The site on this Novosphingobium porin offers a binder little to pair a charge or a polar side chain with. It is a face of β-strands dominated by leucine, valine and phenylalanine, so the chemical problem is to recognize one particular shape on a surface that is greasy almost everywhere. Every structure and effect described here comes from structure prediction, and nothing is measured in a binding experiment.

Target sequence: MNCLNLAAIGLHLLSIHEKPGYNDQNYGLYAQSECGFVVGGYYNSYRRPSFQIGWRAETDHLPLFFEIGGVTGYPNHLIEPYAMAGVKLGPLRVGFVPHVTGVNKTSVVHAVVQFKL

Starting nanobody: QWQLVESGGGLVQAGGSLRLSCTASGFTYPPLVMAWYRQTAGNEREWVAFIFRSGTAFYAKSVKGRFTISRDNAKNTVYLQMNSLKPEDTAVYYCATVGLPGGAFKGIHWGQGTPVTVSS

Modelled complex:
């Protein structure tokens, strides 16, 4: 098990929110381990710093990924759950976070660029 | 209907230049990212370049310094200027984006491809 080995570094960049009024420039950094753990931070939809910890699964045969985890910095709770599914296009990952009543107020499409180490 | 239409491919001698274009239609929002990929016979599609709506661009190592990606958001068109072409650049070039009609994520959309042949 290689959860302690770093596999990639990524940049959080931009989002599109379904509803108006949210910050679309979600700059930050994250690291991904060989077993798929993700830790990072970014400037969130409410213009506050967020820290994230999660787990990302990527497929070998299809250009797809899935990620679940927890994130801080959102106004309703200290830690909010998140789930994201999306596509890989070379170093680009574009994911979709659905709107879940009681968790978030808007769906989001989010873009990151990832560099393997 | 989401459509990506590539143009500008053809035959060119090594050292020459080509400019590829790709126009996107059927999207509710300007695409967040537009990209170029290429595919040689018997291989998977490989990433060439992509550009965000902001104009920020990233390039594969094999083309950096020779290719330039740009976009015209008013026309929903992405361009790939290919200079100093080499025979190893011979491929079918595909335009790609991720779909956001009505704000909904609908996976990867590909154009039909435009063939580029670079002769020695």
């Amino acid at each position: 098990m290689n959860c302690l080995n770093l596999a990639a570094i990524g940049l959080h960049l931009l989002s599109i929110h379904e509803k108006p009024g949210y910050n679309d420039q979600n700059y930050g950094l994250y690291a991904q381990s060989e077993c798929g753990f993700v830790v990072g931070g970014y400037y969130n939809s409410y213009r506050r710093p967020s820290f994230q910890i999660g787990w990302r699964a990527e497929t070998d045969h299809l250009p797809l990924f899935f990620e679940i985890g927890g994130v801080t910095g959102y106004p309703n709770h200290l830690i909010e759950p998140y789930a994201m599914a999306g596509v890989k296009l070379g170093p680009l990952r574009v994911g979709f976070v659905p709107h879940v009543t009681g968790v978030n107020k808007t769906s989001v499409v989010h873009a990151v660029v990832q560099f393997k180490l | 209907q989401w459509q990506l239409v590539e143009s500008g491919g053809g035959l060119v001698q090594a050292g020459g230049s080509l400019r590829l274009s790709c126009t996107a239609s059927g999207f509710t929002y300007p695409p967040l990212v537009m990209a170029w990929y290429r595919q040689t016979a018997g291989n998977e599609r490989e990433w060439v370049a992509f550009i965000f709506r902001s104009g920020t661009a990233f390039y594969a190592k094999s083309v950096k310094g020779r290719f330039t990606i740009s976009r015209d958001n008013a026309k929903n068109t992405v361009y790939l200027q290919m200079n100093s072409l080499k025979p190893e650049d011979t491929a079918v070039y595909y335009c790609a984006t991720v779909g956001l009609p009505g704000g909904a994520f609908k996976g990867i959309h590909w154009g039909q491809g435009t063939p580029v042949t670079v002769s020695s």

Numbering is sequential along each chain and follows no antibody scheme. The starting nanobody meets the site with all three CDR loops and with framework residues Tyr37, Trp47 and Trp110. All swaps are in the binder, and each variant is made from the working design, the best one up to that point.

## Variant 1

Phe105→Met and Ile108→Asp alter CDR3, where Phe105 rests on target Phe96 and Ile108 on target Val87 and Leu89. Provided both swaps are present, the binder's hold is predicted to loosen. No reliable pose emerges, though a carboxylate would plausibly be costly to bury against valine and leucine. The starting nanobody remains the working design.

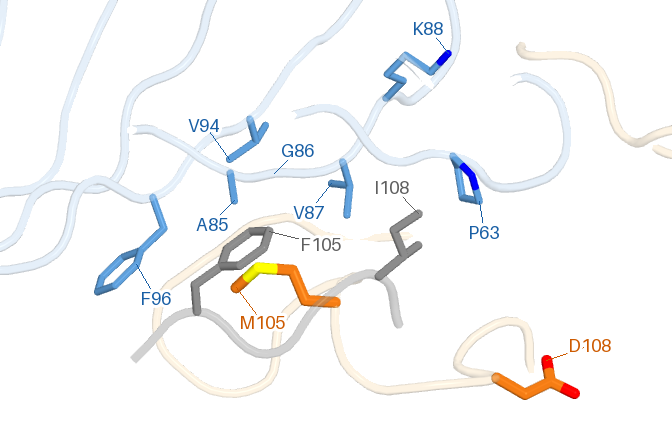
Phe105→Met and Ile108→Asp are laid onto the earlier pose near target Val87 and Phe96, with old side chains gray, new ones orange and target residues blue. Dashes in these pictures mark polar contacts in a single prediction; the text follows the consensus of the predictions, so the two can differ.

## Variant 2

The swaps are Phe50→Trp, Phe52→Gln and Ile108→Val. In CDR2, Phe50 touches target Pro91, Leu92 and Val113, while Phe52 covers target Leu13, Leu14, Leu92, Ala111 and Val113. After these swaps, the binder is expected to lose affinity relative to the working design. Its placement is uncertain, but a bulkier ring beside a polar amide may suit this nonpolar patch poorly.

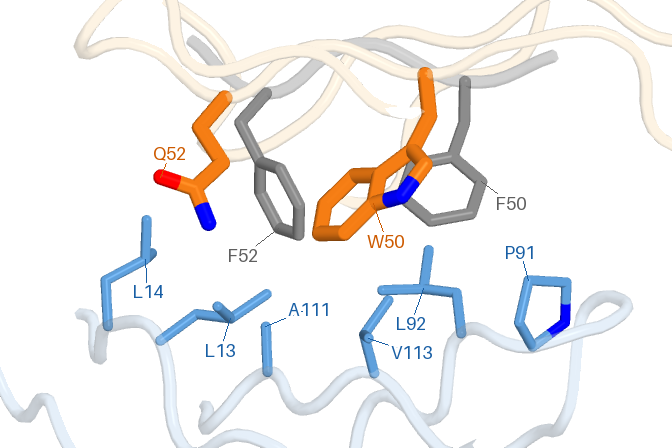
Phe50→Trp and Phe52→Gln appear with target Leu13, Leu14, Pro91, Leu92 and Val113.

## Variant 3

Phe50→Tyr and Phe52→Trp change the same rings over target Leu92 and Val113, and Phe105→Asn replaces the partner of target Phe96. The combination compromises predicted affinity and is dropped. With no dependable pose, added bulk and added polarity are both possible causes.

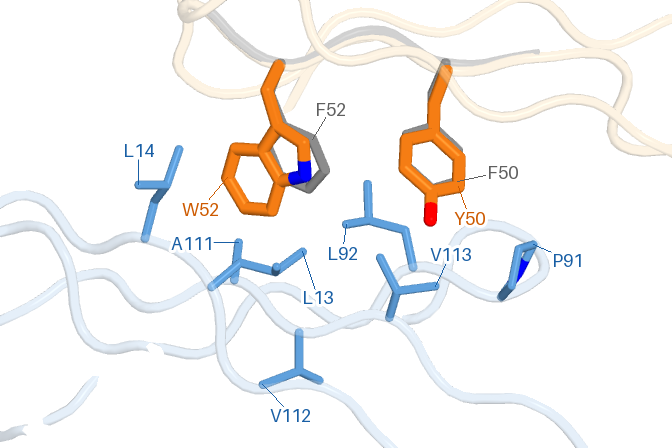
Phe50→Tyr and Phe52→Trp are laid onto the earlier pose beside target Leu14, Pro91, Leu92 and Val113.

## Variant 4

Gly102→Pro and Ala104→Gly change CDR3 residues that make no consistent contact with the target. With both in place, the modelled hold tightens, and the pair enters the working design. The new residues make no steady contact either, so contacts do not explain the gain. Proline restricts the backbone and glycine permits unusual turns, which together may favor a useful loop shape.

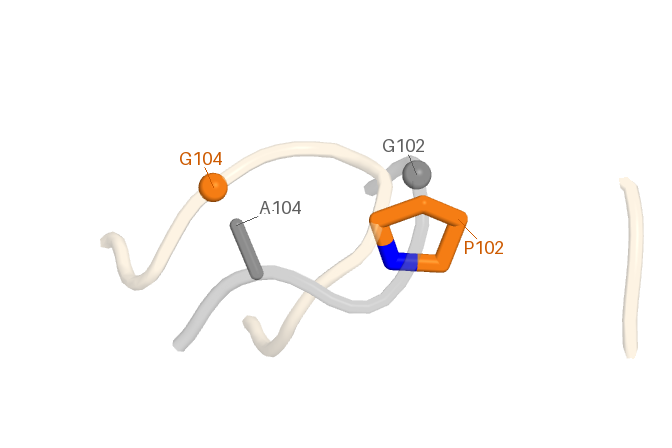
Gly102→Pro and Ala104→Gly are shown with no target residue near enough to draw.

## Variant 5

Lys106→Pro replaces a CDR3 lysine that has no regular partner on the target. After this swap, the binder shows a predicted gain in affinity, and the proline is carried forward. The pose shifts: Pro106 settles on target Val87 and Val94 and Phe105 reaches target Ala85, while Leu32 leaves target Ile16 and Phe52 leaves target Ala111. The gain belongs to this swap alone, probably because a nonpolar residue can lie on the valines where a charged one stays in water.

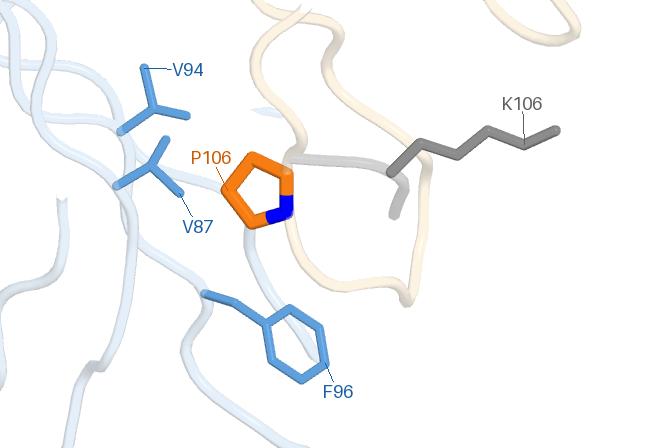
Lys106→Pro is shown by target Val87, Val94 and Phe96, with the old binder laid onto the new pose.

## Variant 6

Arg53→Ser changes a CDR2 residue that now lacks a stable contact, and Val98→Leu changes a CDR3 residue seated on target Val94. The pair severely compromises computed affinity and is discarded. The binder cannot be placed with confidence. Leucine's longer, differently branched side chain may fit the valine's space badly, though the loss of arginine could also matter.

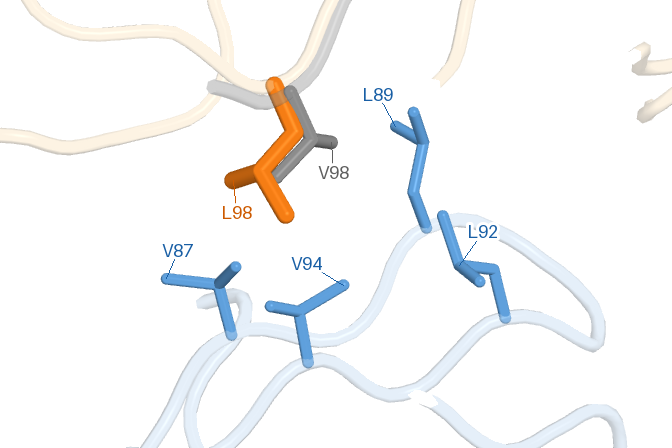
Val98→Leu is laid onto the earlier pose among target Val87, Leu89, Leu92 and Val94.

## Variant 7

Leu32→Phe in CDR1 comes with Phe52→Leu and Thr56→Ile in CDR2. Leu32 touches target Leu14, Phe52 touches target Leu13 and Val113, and Thr56 has no steady partner. Provided all three swaps are present, the hold is predicted to tighten, and they join the working design.

Phe32 spans target Leu14 and Ala111, Leu52 only grazes target Leu13, and Ile56 stays clear. Binder Tyr37 loses its hydrogen bond to the backbone of target Leu89. The broader ring at 32 is a plausible source of the gain, but its effect is not isolated.

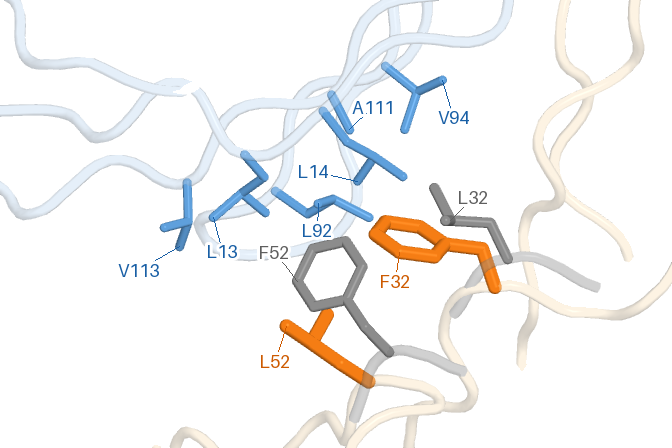
Leu32→Phe and Phe52→Leu appear with target Leu13, Leu14, Ala111 and Val113.

## Variant 8

Phe50→Leu replaces the ring on target Pro91 and Leu92, and Thr97→Val changes a CDR3 residue that brushes target Leu89. After these swaps, predicted affinity falls far below that of the working design. Leu50 meets target Leu89 and Leu92, Val97 has no lasting contact, Phe58 loses target Phe115, and Leu100 loses target Leu14 and Ile16. A ring against the target's proline may help seat the wider interface.

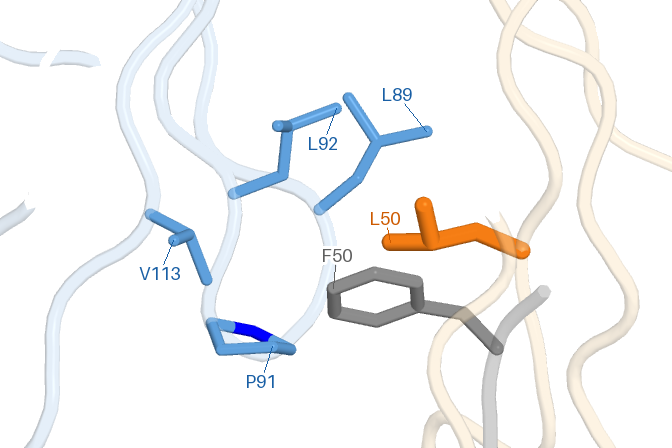
Phe50→Leu is shown with target Leu89, Pro91, Leu92 and Val113.

## Variant 9

Val98→Ile, Gly99→Ser and Ile108→Ala all lie in CDR3. Val98 presses on target Val94, Gly99 skims it, and Ile108 covers target Pro63, Val87 and Leu89. The set sharply compromises modelled affinity and is not kept. Ile98 adds target Val87 and Leu89, but Ser99 and Ala108 are disengaged, and binder Leu100 and Pro101 lose contacts. The extra packing at 98 apparently cannot repay what the rest of the loop gives up.

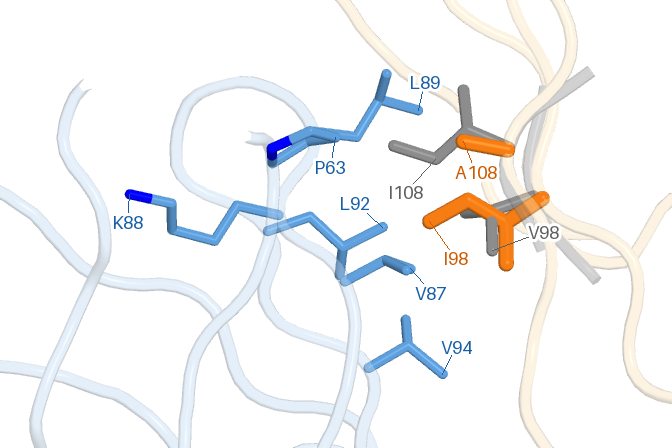
Val98→Ile and Ile108→Ala appear with target Pro63, Val87, Leu89 and Val94.

## Variant 10

Pro101→Ser changes a CDR3 residue lying on target Val109, and Gly104→Leu changes one lightly touching target Phe96 and Val109. With both present, the hold is expected to loosen, so the working design stands. Leu104 reaches target Glu18, Phe96 and Val109, but Ser101 lets go and Leu100 loses target Leu14, Ile16 and Val94. Replacing both a proline and a glycine may disturb the loop's shape.

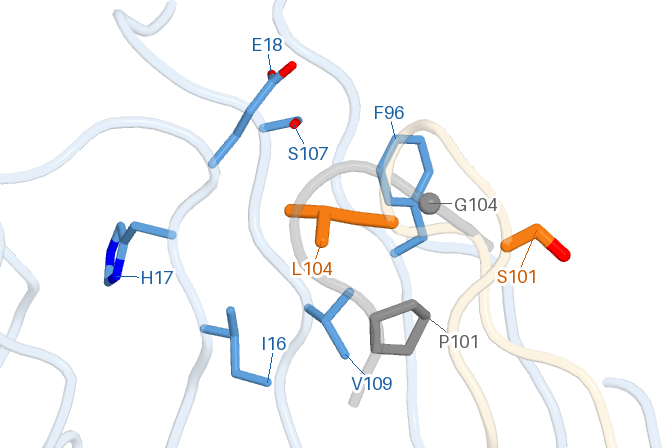
Pro101→Ser and Gly104→Leu are shown near target Glu18, Phe96 and Val109.

## Variant 11

Gly103→Tyr and Pro106→Met are also in CDR3, where Gly103 skims target Glu18, Phe96 and Ser107, and Pro106 sits on target Val87 and Val94. After these swaps, the binder shows a computed gain in affinity, and both are carried forward.

The pose shifts, placing Met106 on target Leu64, Ala85 and Gly86, while Tyr103 has no steady contact. Phe32 gains target Ile16, Val94 and Val109 as Leu100 releases target Leu14, Ile16 and Val94. Flexible methionine may suit the shallow surface over alanine and glycine, although either swap could drive the rearrangement.

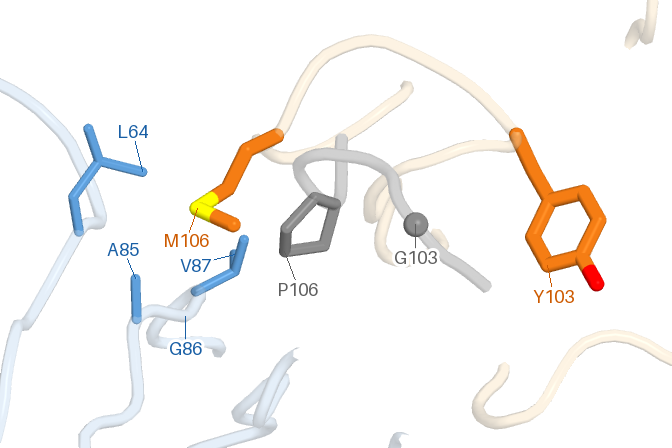
Gly103→Tyr and Pro106→Met are shown with target Leu64, Ala85, Gly86 and Val87, with the old binder laid onto the new pose.

## Variant 12

Phe32→Ile replaces a ring now covering target Leu14, Ile16, Val94, Val109 and Ala111, and Gly107→Ile enlarges a CDR3 residue at the edge of target Val87. The pair compromises predicted affinity and is dropped. Ile32 retains only target Ile16 and Val109, and Ile107 still just grazes target Val87. Isoleucine at 32 probably bridges the strands less well than a flat ring.

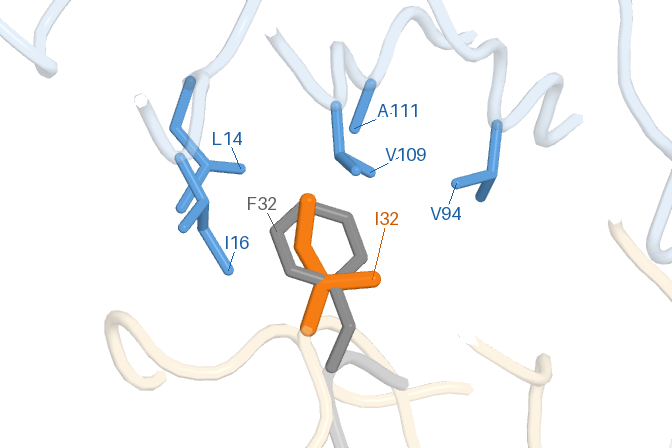
Phe32→Ile appears with target Leu14, Ile16, Val94, Val109 and Ala111.

## Variant 13

Phe32→Leu and Leu52→Phe restore two starting residues. Phe32 holds the broad patch just described, and Leu52 now lies on target Leu14 and Leu92. Provided both swaps are present, the modelled hold loosens greatly, and neither is kept.

Leu32 keeps only target Ile16 and Ala111, while Phe52 spreads over target Leu13, Leu14, Leu92, Ala111 and Val113. Binder Ala35 and Val98 both lose target Leu89. Together with variant 7, this suggests that the ring is worth more at 32 than at 52, however well packed Phe52 looks.

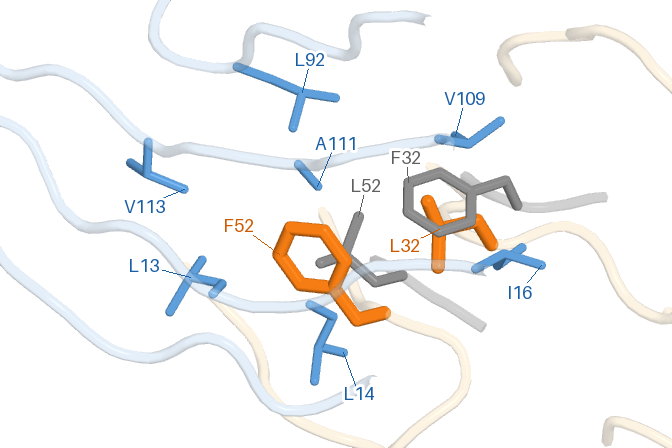
Phe32→Leu and Leu52→Phe are shown with target Leu13, Leu14, Ile16, Leu92, Ala111 and Val113.

## Variant 14

Val33→Ala and Ala35→Gly trim CDR1 residues touching target Leu92 and Leu89, respectively, while Val98→Leu changes a contact with target Val87, Leu89 and Val94. After these swaps, the binder shows a large predicted loss relative to the working design. In a shifted pose, Ala33 scarcely reaches target Leu92, Gly35 disengages, and Leu98 keeps only target Val94. Phe32 and Phe50 also lose contacts, so the small side chains may help position the binder's rings.

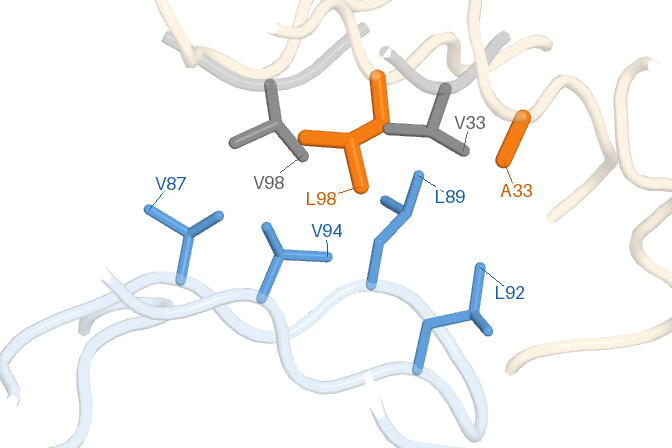
Val33→Ala and Val98→Leu appear with target Val87, Leu89, Leu92 and Val94.

## Variant 15

Phe32→Tyr and Phe50→Tyr add hydroxyls to the rings on the patches around target Ala111 and Pro91, and Leu100→Phe enlarges a residue on target Val109. The set heavily compromises computed affinity and is discarded. No trustworthy pose results. Burying hydroxyls without partners is a likely cost, but crowding at 100 is also possible.

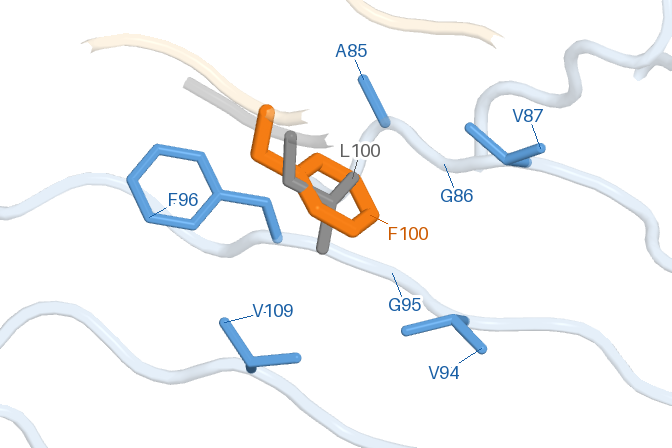
Leu100→Phe is laid onto the earlier pose near target Val87, Val94, Phe96 and Val109.

## Variant 16

Phe58→Glu replaces a CDR2 ring on target Val113 and Phe115. It comes with Val98→Ile, over target Val87, Leu89 and Val94, and Pro101→Ser, at the fringe of target Phe96. With these present, the hold is predicted to loosen, and the working design stands. Ile98 keeps the same partners, Ser101 has none, and Glu58 only brushes target Pro91 and Phe115. Trading a ring for a charge on nonpolar ground probably contributes.

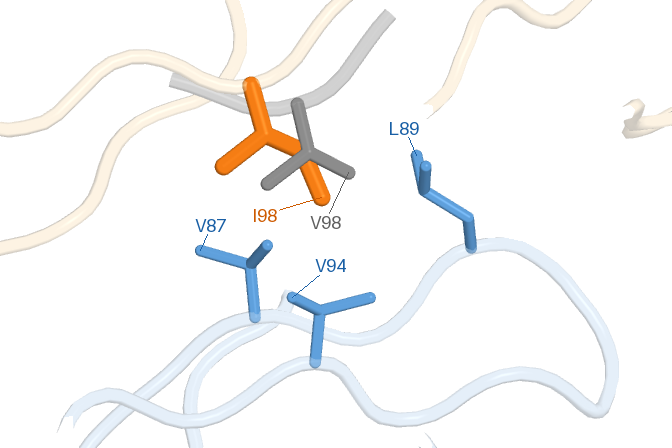
Val98→Ile is shown with target Val87, Leu89 and Val94.

## What the target favors

The best design overall is variant 11, which carries Leu32→Phe, Phe52→Leu, Thr56→Ile, Gly102→Pro, Gly103→Tyr, Ala104→Gly and Lys106→Met relative to the start. It is predicted to bind far better than the starting nanobody, with moderate confidence in the modelled interface.

Final design: QWQLVESGGGLVQAGGSLRLSCTASGFTYPPFVMAWYRQTAGNEREWVAFILRSGIAFYAKSVKGRFTISRDNAKNTVYLQMNSLKPEDTAVYYCATVGLPPYGFMGIHWGQGTPVTVSS

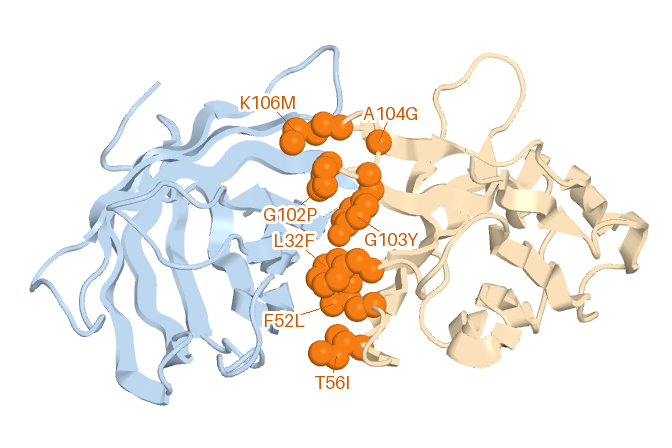
The final complex shows the target in pale blue and the binder in pale orange, with side chains that differ from the start as orange spheres.

The predictions favor a nonpolar binder face with phenylalanine in specific places: Phe32 across target Leu14, Ile16, Val94, Val109 and Ala111, Phe50 on target Pro91, Leu92 and Val113, and Phe58 on target Val113 and Phe115. Between the rings they favor aliphatic residues, with Val33 and Leu52 on target Leu92, and Ala35 and Val98 on target Leu89. Framework Tyr37 and Trp47 hold the turn at target Gly90, the tyrosine through a hydrogen bond to its backbone. In CDR3, they favor an uncharged, nonpolar residue at 106, isoleucine at 108 against target Pro63, and a loop that retains Pro101, Pro102 and Gly104.

The predictions disfavor charges or hydroxyls at the nonpolar contacts, replacing Phe50, enlarging Val98, and trimming Val33, Ala35 or Ile108. Those swaps all come in combinations, so each warning is an inference, best supported at binder positions 50 and 98, where every replacement is part of a predicted loss. A side chain that gains local contacts often accompanies losses elsewhere, so the favored residue is one that lets the whole face stay seated.